# A minibinder against dihydrofolate reductase

The target is dihydrofolate reductase from Gammaproteobacteria.

Target sequence: MEITLIAALNNAYTIGINQSLPWHLPKDLKFFMDTTKHHTIIMGRKTFESIGKPLPHRRNIVITSQKLTVDGIELYSSLTDALNACKDDKEVFITGGSRIYQEALPIATKMYLTFVNSWDEGDTYFPYFNPHHWTRANIQYIEKDDKHAFDFSFQTFIKKKAC

Starting binder sequence: MTKKEKREKLEKKIEELKKRAMKKLDGISEEELAKLPPIGHYFHNLYHTGDLWSEEKIEENFKEFVKFAKKILKKLK

Here is the predicted structure of the unmutated complex.
């Protein structure tokens, strides 16, 4: 099973402030929605509350110890339990927040990271990762325009095999 | 220039910028520079994005980093 982190982060590794994204990048949103469509997404409770509703056309899993009564989501108390429920999946996406990224990073096999050239301050961050453990398999650079205030790049990282 | 040579050139540039940052940030130690989110994250970010940028853009980005880092460091006092 492929365990894929998908995130957008800026020059300071900010991924959010006050449970919101500090930027608006329509092409990044489209990439996220297209890439995760028809797959399972796994997120923490605060990330789900930020979105406000389950995302259509994919399996929505929320990690929380609280009872939530929301149609269209599955609840698990841990990342391990969530992943056990996905054993038949070929690929699952870890979509945040910071704590869930940290827990998933040691077992992740792929990352889709969007690097945003901005200096927005945040209160939540993407974890450090060792670049020697990962191969950058793909890069797409996108310049800012009238709908995108910042330039950014889509970068794909594949976990190196231990040899 | 090969991908390996570009990577090595970027790594040398990053080490130069770390030394300049320690001077510009009132003698902050390398350990302090690395430990303070979001300050430590900057050089990790530059490792992954700097080869996509011109030297001029790297220098401009570094000037913005120094301004950002000074602001964060004032909050710790």
């Amino acid at each position: 099973m492929e365990i894929t982190l998908i995130a957008a982060l800026n020059n300071a590794y900010t991924i959010g402030i006050n449970q919101s994204l500090p930027w608006h990048l329509p092409k990044d949103l489209k990439f996220f929605m297209d890439t995760t469509k028809h797959h399972t997404i796994i997120m923490g409770r605060k990330t789900f509350e930020s979105i406000g509703k389950p995302l259509p056309h994919r399996r929505n899993i929320v990690i929380t110890s609280q009872k939530l009564t929301v149609d269209g989501i599955e609840l698990y108390s841990s990342l391990t339990d969530a992943l056990n429920a996905c054993k038949d999946d070929k690929e699952v996406f870890i979509t945040g927040g910071s704590r869930i990224y940290q827990e998933a990073l040691p077992i992740a096999t792929k990352m889709y990271l969007t690097f945003v050239n901005s200096w927005d301050e945040g209160d939540t961050y993407f974890p450090y990762f060792n670049p020697h453990h990962w191969t950058r398999a793909n890069i797409q650079y996108i310049e800012k325009d009238d709908k995108h205030a910042f330039d950014f790049s889509f970068q794909t990282f594949i976990k190196k095999k231990a040899c | 220039m090969t991908k390996k040579e570009k990577r090595e050139k970027l790594e040398k540039k990053i080490e130069e910028l770390k030394k300049r940052a320690m001077k510009k940030l009132d003698g902050i130690s390398e350990e302090e520079l690395a430990k303070l989110p979001p300050i430590g994250h900057y050089f990790h970010n530059l490792y992954h994005t700097g080869d996509l940028w011109s030297e001029e853009k790297i220098e401009e980005n570094f000037k913005e980093f120094v301004k950002f880092a000074k602001k964060i460091l004032k909050k710790l006092k």

Every structure here is a model, and every effect on binding is a prediction rather than a measurement.

## Aromatic contacts at the target's W119 and Y13

The first design carries F65H. In the starting binder, our baseline, F65 sits on helix 4 and rests against the target's W119. Predicted affinity falls sharply, and the substitution is dropped. The complex can no longer be modeled with confidence, so there are no new contacts to read. A plausible inference is that the tryptophan needs a nonpolar partner here, and histidine, though also a flat ring, is smaller and much more polar.

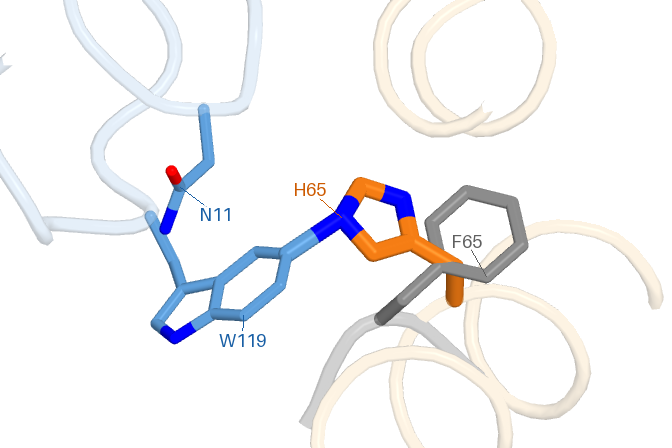
F65H beside the target's N11 and W119, with the old side chain in gray, the new one in orange and target residues in blue. Here and below, any dashes link polar atoms that lie close in one sampled model; only those that persist from model to model count as bonds in the text.

Y42F+H44G alters two positions on the binder's helix 3. Y42 touches the target's W119, while H44 lies against Y13, Y128 and F129 and hydrogen bonds to Y13 and the backbone of F129. Modeled against the target, this design loses affinity. F42 still reaches W119, but G44 makes no lasting contact, and the binder's N45 and H48 also give up some of theirs. Glycine removes the side chain and tends to destabilize a helix, making it the likelier culprit, although the paired substitutions cannot be judged separately.

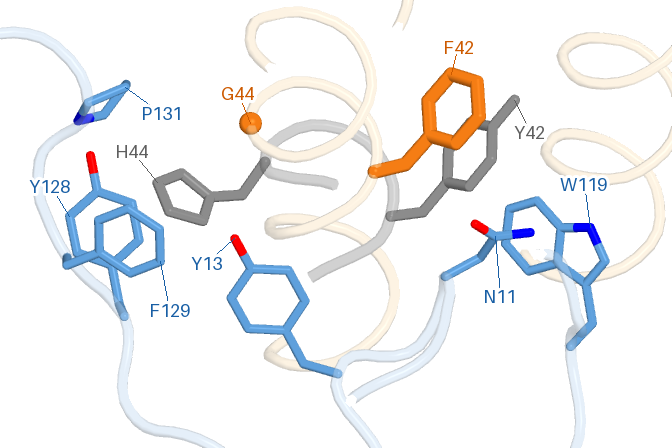
Y42F+H44G with the target's N11, Y13, W119, Y128, F129 and P131.

Next comes H41F+F68N. The binder's H41, on helix 3, touches the target's A12, Y13, Y125 and Y128, with hydrogen bonds to the A12 backbone and, through its own backbone, to Y128. F68, on helix 4, covers the target's A12, W119 and E121. The pair is predicted to weaken the interaction. F41 keeps only Y13, and N68 only W119. Phenylalanine has no side-chain group for hydrogen bonding, and asparagine offers far less nonpolar surface than the ring it replaces, so either could be responsible.

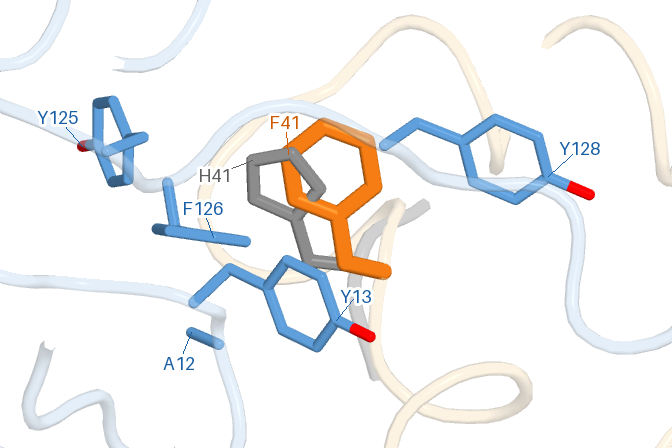
H41F among the target's A12, Y13, Y125, F126 and Y128.

## From the target's F115 to Y141 and D151

T49H replaces a helix 3 threonine that contacts the target's F115. Computed affinity is lower than the baseline's. H49 still meets F115, but its neighbors adjust: the binder's N45 trades its packing against the target's N11 for F115, and the binder's H44 reaches P131. The contacts give no clear cause, though the larger ring may fit less comfortably than a compact threonine.

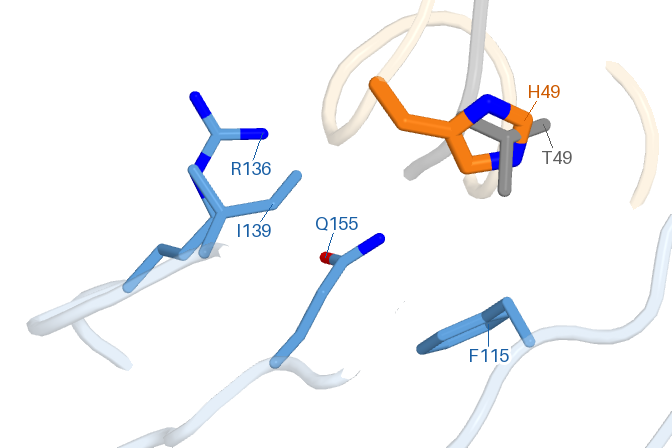
T49H near the target's F115, R136, I139 and Q155.

W53H lies in the loop between the binder's helices 3 and 4, where the tryptophan leans on the target's N117. The prediction is a loss in affinity. No reliable placement of the binder emerges, so any explanation is tentative. Tryptophan's broad double ring may cover the target, or brace the loop, in a way that the smaller histidine cannot.

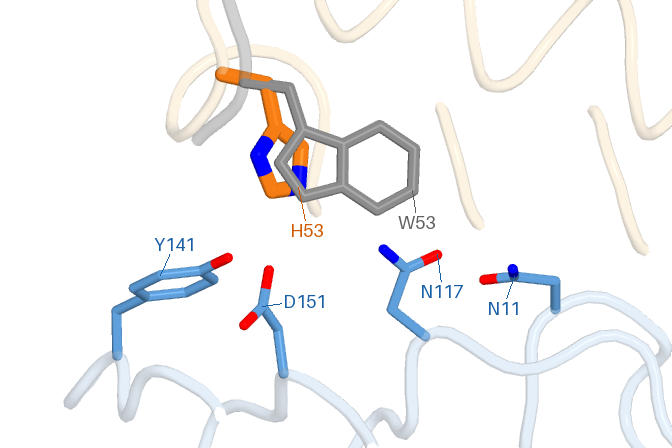
W53H with the target's N11, N117, Y141 and D151.

K57V is on helix 4, where the binder's lysine forms a hydrogen bond with the target's Y141 and a salt bridge with D151. This substitution is expected to weaken binding greatly, and the model leaves the binder's position uncertain. Valine is short and uncharged, so it can supply neither interaction. Its branching close to the backbone also suits a helix less well, which may add to the cost.

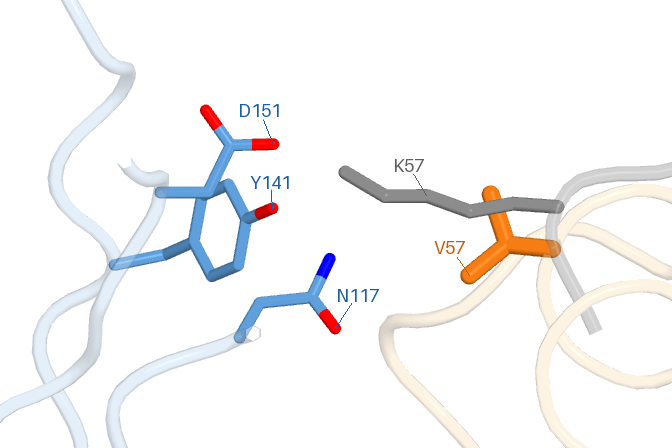
K57V facing the target's N117, Y141 and D151.

## Helix 4 along the target's W119 and E121

E64R+K71R changes a binder glutamate that lies against the target's W119 and a binder lysine that forms a salt bridge with the target's E121. Predicted affinity improves, and this design becomes the baseline. Both arginines keep their predecessors' contacts, and the binder's N61 now touches W119 too. Arginine's flat, positive tip can stack on a tryptophan ring or pair with a carboxylate, and removing a negative charge in the region of E121 may also help. We cannot tell how the gain divides between the two substitutions.

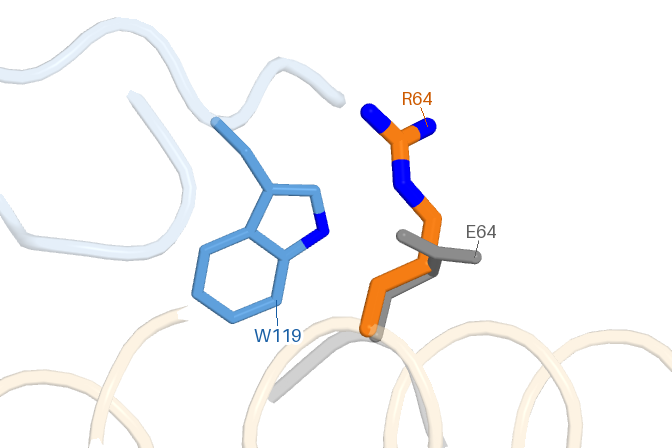
E64R alongside the target's W119.

## Helix 3 across the target's aromatic surface

H48Q changes a binder histidine that nestles among the target's F115, F129 and F157, while its backbone hydrogen bonds to R136 and Q155. In the model, this design gives up affinity. Q48 still touches all three phenylalanines, but the bond to Q155 goes, as do the contacts of the binder's N61 with W119 and I72 with E121. A flexible amide probably fills this site less snugly than histidine's compact ring.

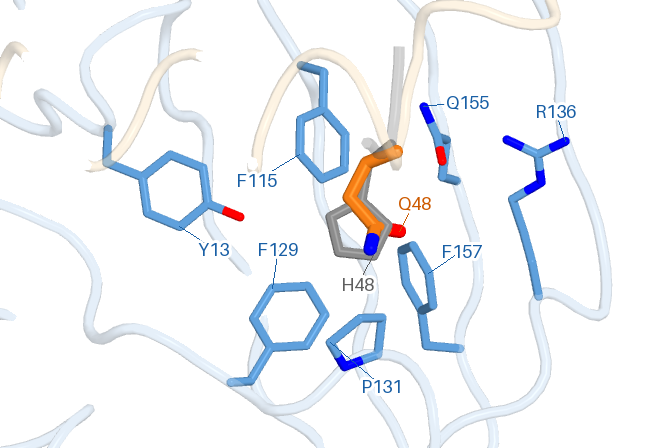
H48Q amid the target's Y13, F115, F129, P131, R136, Q155 and F157.

H41N returns to the binder histidine that spans the target's A12, Y13, Y125 and Y128 and hydrogen bonds to the A12 backbone. The substitution is predicted to strengthen the interaction, and it joins the baseline. N41 keeps that bond and still touches A12 and Y13, while letting go of Y125 and Y128. A longer contact list, then, need not mean a better design. The bond to A12, which F41 lacked, may be what matters most, and a small amide may make it with less crowding.

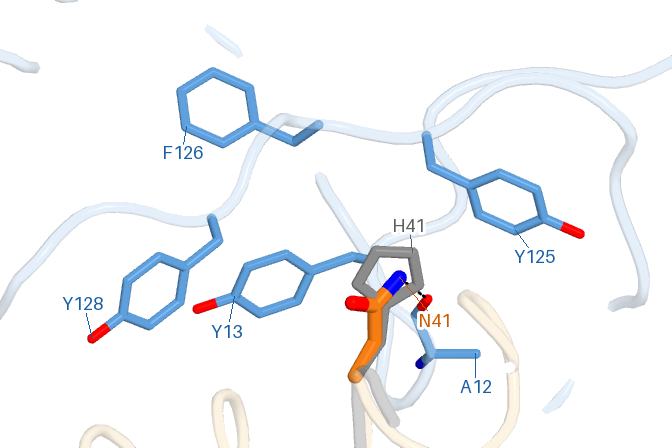
H41N beside the target's A12, Y13, Y125, F126 and Y128.

H48F offers a different replacement for the binder histidine among the target's F115, F129 and F157. Modeled affinity drops below the baseline's. F48 keeps those contacts and both backbone hydrogen bonds, and adds the target's P131. The binder's H44 also regains hydrogen bonds it had in the starting design, while I72 loses the target's E121. These contacts do not explain the loss. Since glutamine also fares worse, the site may prefer histidine's particular combination of ring shape and polarity.

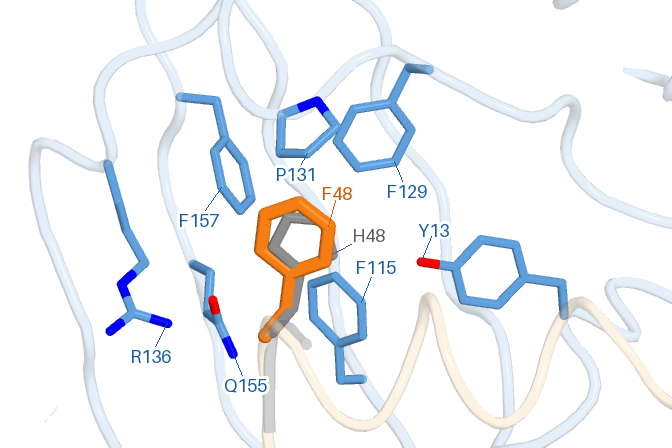
H48F surrounded by the target's Y13, F115, F129, P131, R136, Q155 and F157.

N45A trims a helix 3 asparagine that hydrogen bonds to the target's N11 and touches both N11 and Y13. The computed result is a gain in affinity, and the substitution is carried forward. A45 stays against both residues without the hydrogen bond, and the binder's N61 slips off the target's W119. Alanine favors a helix much more than asparagine does. The lost bond may also have been worth little, since a polar group must shed water to enter an interface.

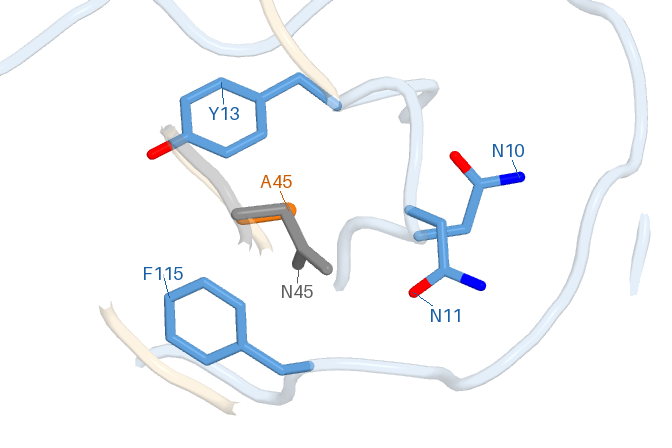
N45A next to the target's N10, N11, Y13 and F115.

N41W+L52Y enlarges two helix 3 side chains. The binder's N41 bonds to the target's A12 backbone and touches A12 and Y13, while L52 rests on the target's I139. Together they are predicted to weaken binding severely. W41 loses A12 and lies against Y13, P127 and Y128, and Y52 adds Y141 to I139. The binder's T49 leaves F115 for Y141 and Q155, and its W53 gains a hydrogen bond to Y141. The added bulk may displace the helix, and the missing A12 bond echoes F41, but neither substitution can be blamed alone.

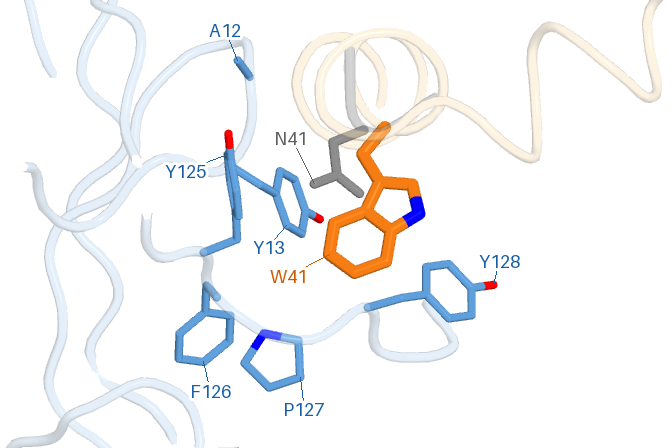
N41W with the target's A12, Y13, Y125, F126, P127 and Y128.

H44F replaces a binder histidine that, in the current baseline, touches the target's Y13 and Y128 without hydrogen bonding. Predicted affinity is about the same, so the baseline keeps its histidine. F44 meets the same two tyrosines. At this stage the position seems to need only a ring to lay against them, which also fits the loss in the design that put glycine here.

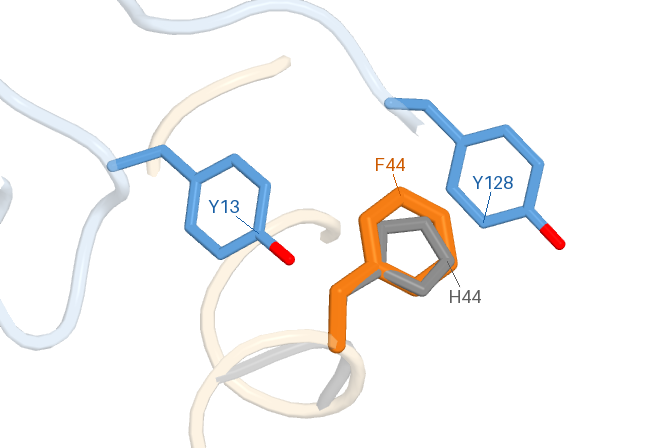
H44F against the target's Y13 and Y128.

## The edges at the target's R136, W119 and Y125

D51N changes the helix 3 aspartate that forms a salt bridge with the target's R136. The model indicates a large loss in affinity and yields no trustworthy arrangement of the complex. Asparagine is nearly the same size and shape as aspartate, so the missing charge is the likely cause. The binder's R7 also lies near R136, and D51 may offset the repulsion between those two positive groups.

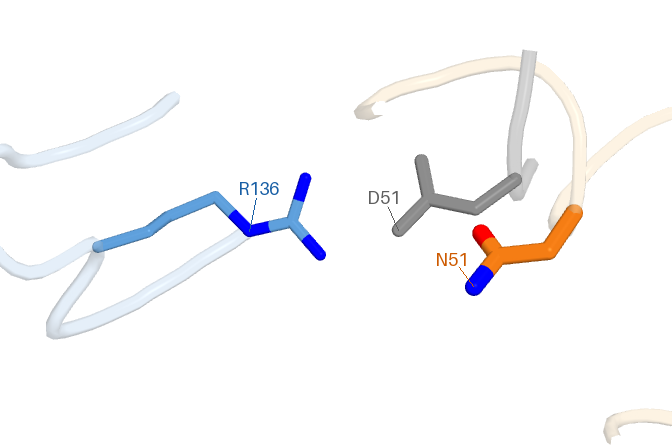
D51N opposite the target's R136.

F65M revisits the helix 4 phenylalanine that contacts the target's W119. It is expected to weaken the interaction. M65 still touches W119, and the binder gains contacts from Y42 to N11 and a hydrogen bond from N61 to W119. However, its P38, F68 and I72 lose the target's Y125, A12 and E121, respectively. Taken with F65H, this suggests that the position wants a side chain both nonpolar and aromatic, perhaps to hold the surrounding residues in place.

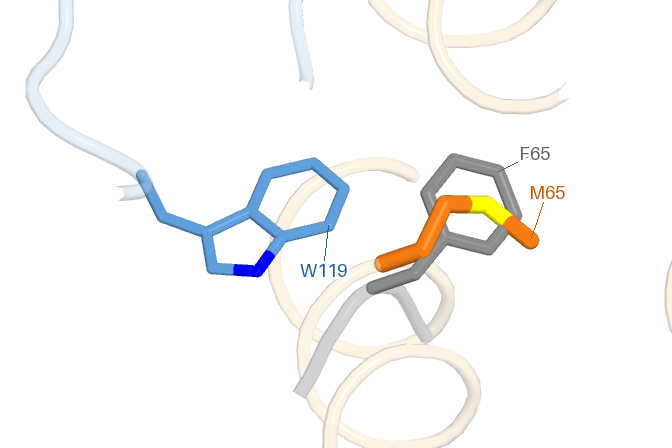
F65M beside the target's W119.

P38Y replaces a helix 3 proline that sits against the target's Y125. Computed affinity declines relative to the baseline. Y38 also meets Y125, and the binder's Y42 gains contact with the target's N11, including a backbone-to-backbone hydrogen bond. Nothing in these contacts accounts for the decline. Proline's rigidity may help to set the start of the helix, a job tyrosine would do less well.

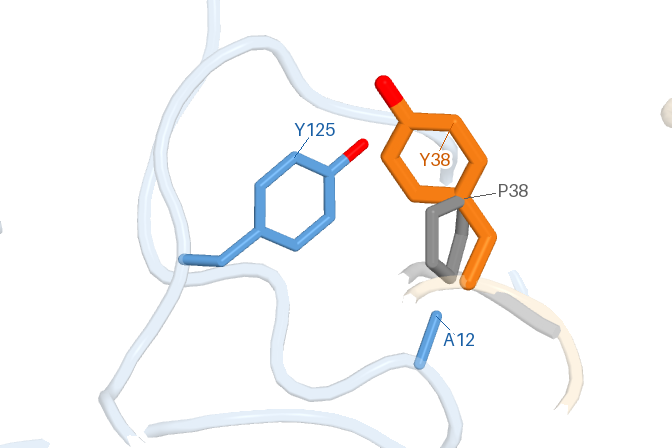
P38Y near the target's A12 and Y125.

## What the target wants from a binder

The best design overall carries H41N+N45A+E64R+K71R. Its predicted binding is far better than the starting binder's, and its interface is modeled with confidence.

Final binder sequence: MTKKEKREKLEKKIEELKKRAMKKLDGISEEELAKLPPIGNYFHALYHTGDLWSEEKIEENFKRFVKFAKRILKKLK

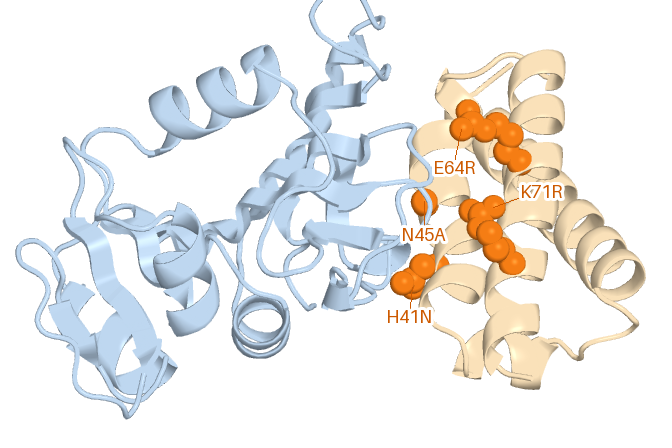
The whole final complex, with the target in pale blue, the binder in pale orange and side chains that differ from the start as orange spheres.

On the binder's helix 3, the predictions favor a close fit with modest side chains: a small hydrogen-bonding residue at 41 for the target's A12 backbone, alanine at 45 against N11 and Y13, and threonine at 49 against F115. Binder position 48 does best with histidine among the target's phenylalanines, 44 accepts either histidine or phenylalanine, and 38 prefers proline to tyrosine.

In the loop and helix 4, they favor the binder's W53 over the target's N117 and its F65 against W119, with arginines at 64 and 71, tested only together, facing W119 and E121. Two charge pairs appear especially important: the binder's D51 with the target's R136, and the binder's K57 with the target's D151.

The predictions argue against neutralizing either of those binder charges, replacing the binder's W53 or F65 with smaller or more polar residues, or adding bulk at 49. Designs with a large aromatic at 41, glycine at 44, tyrosine at 52 or asparagine at 68 also fare worse, though each was seen only alongside another substitution.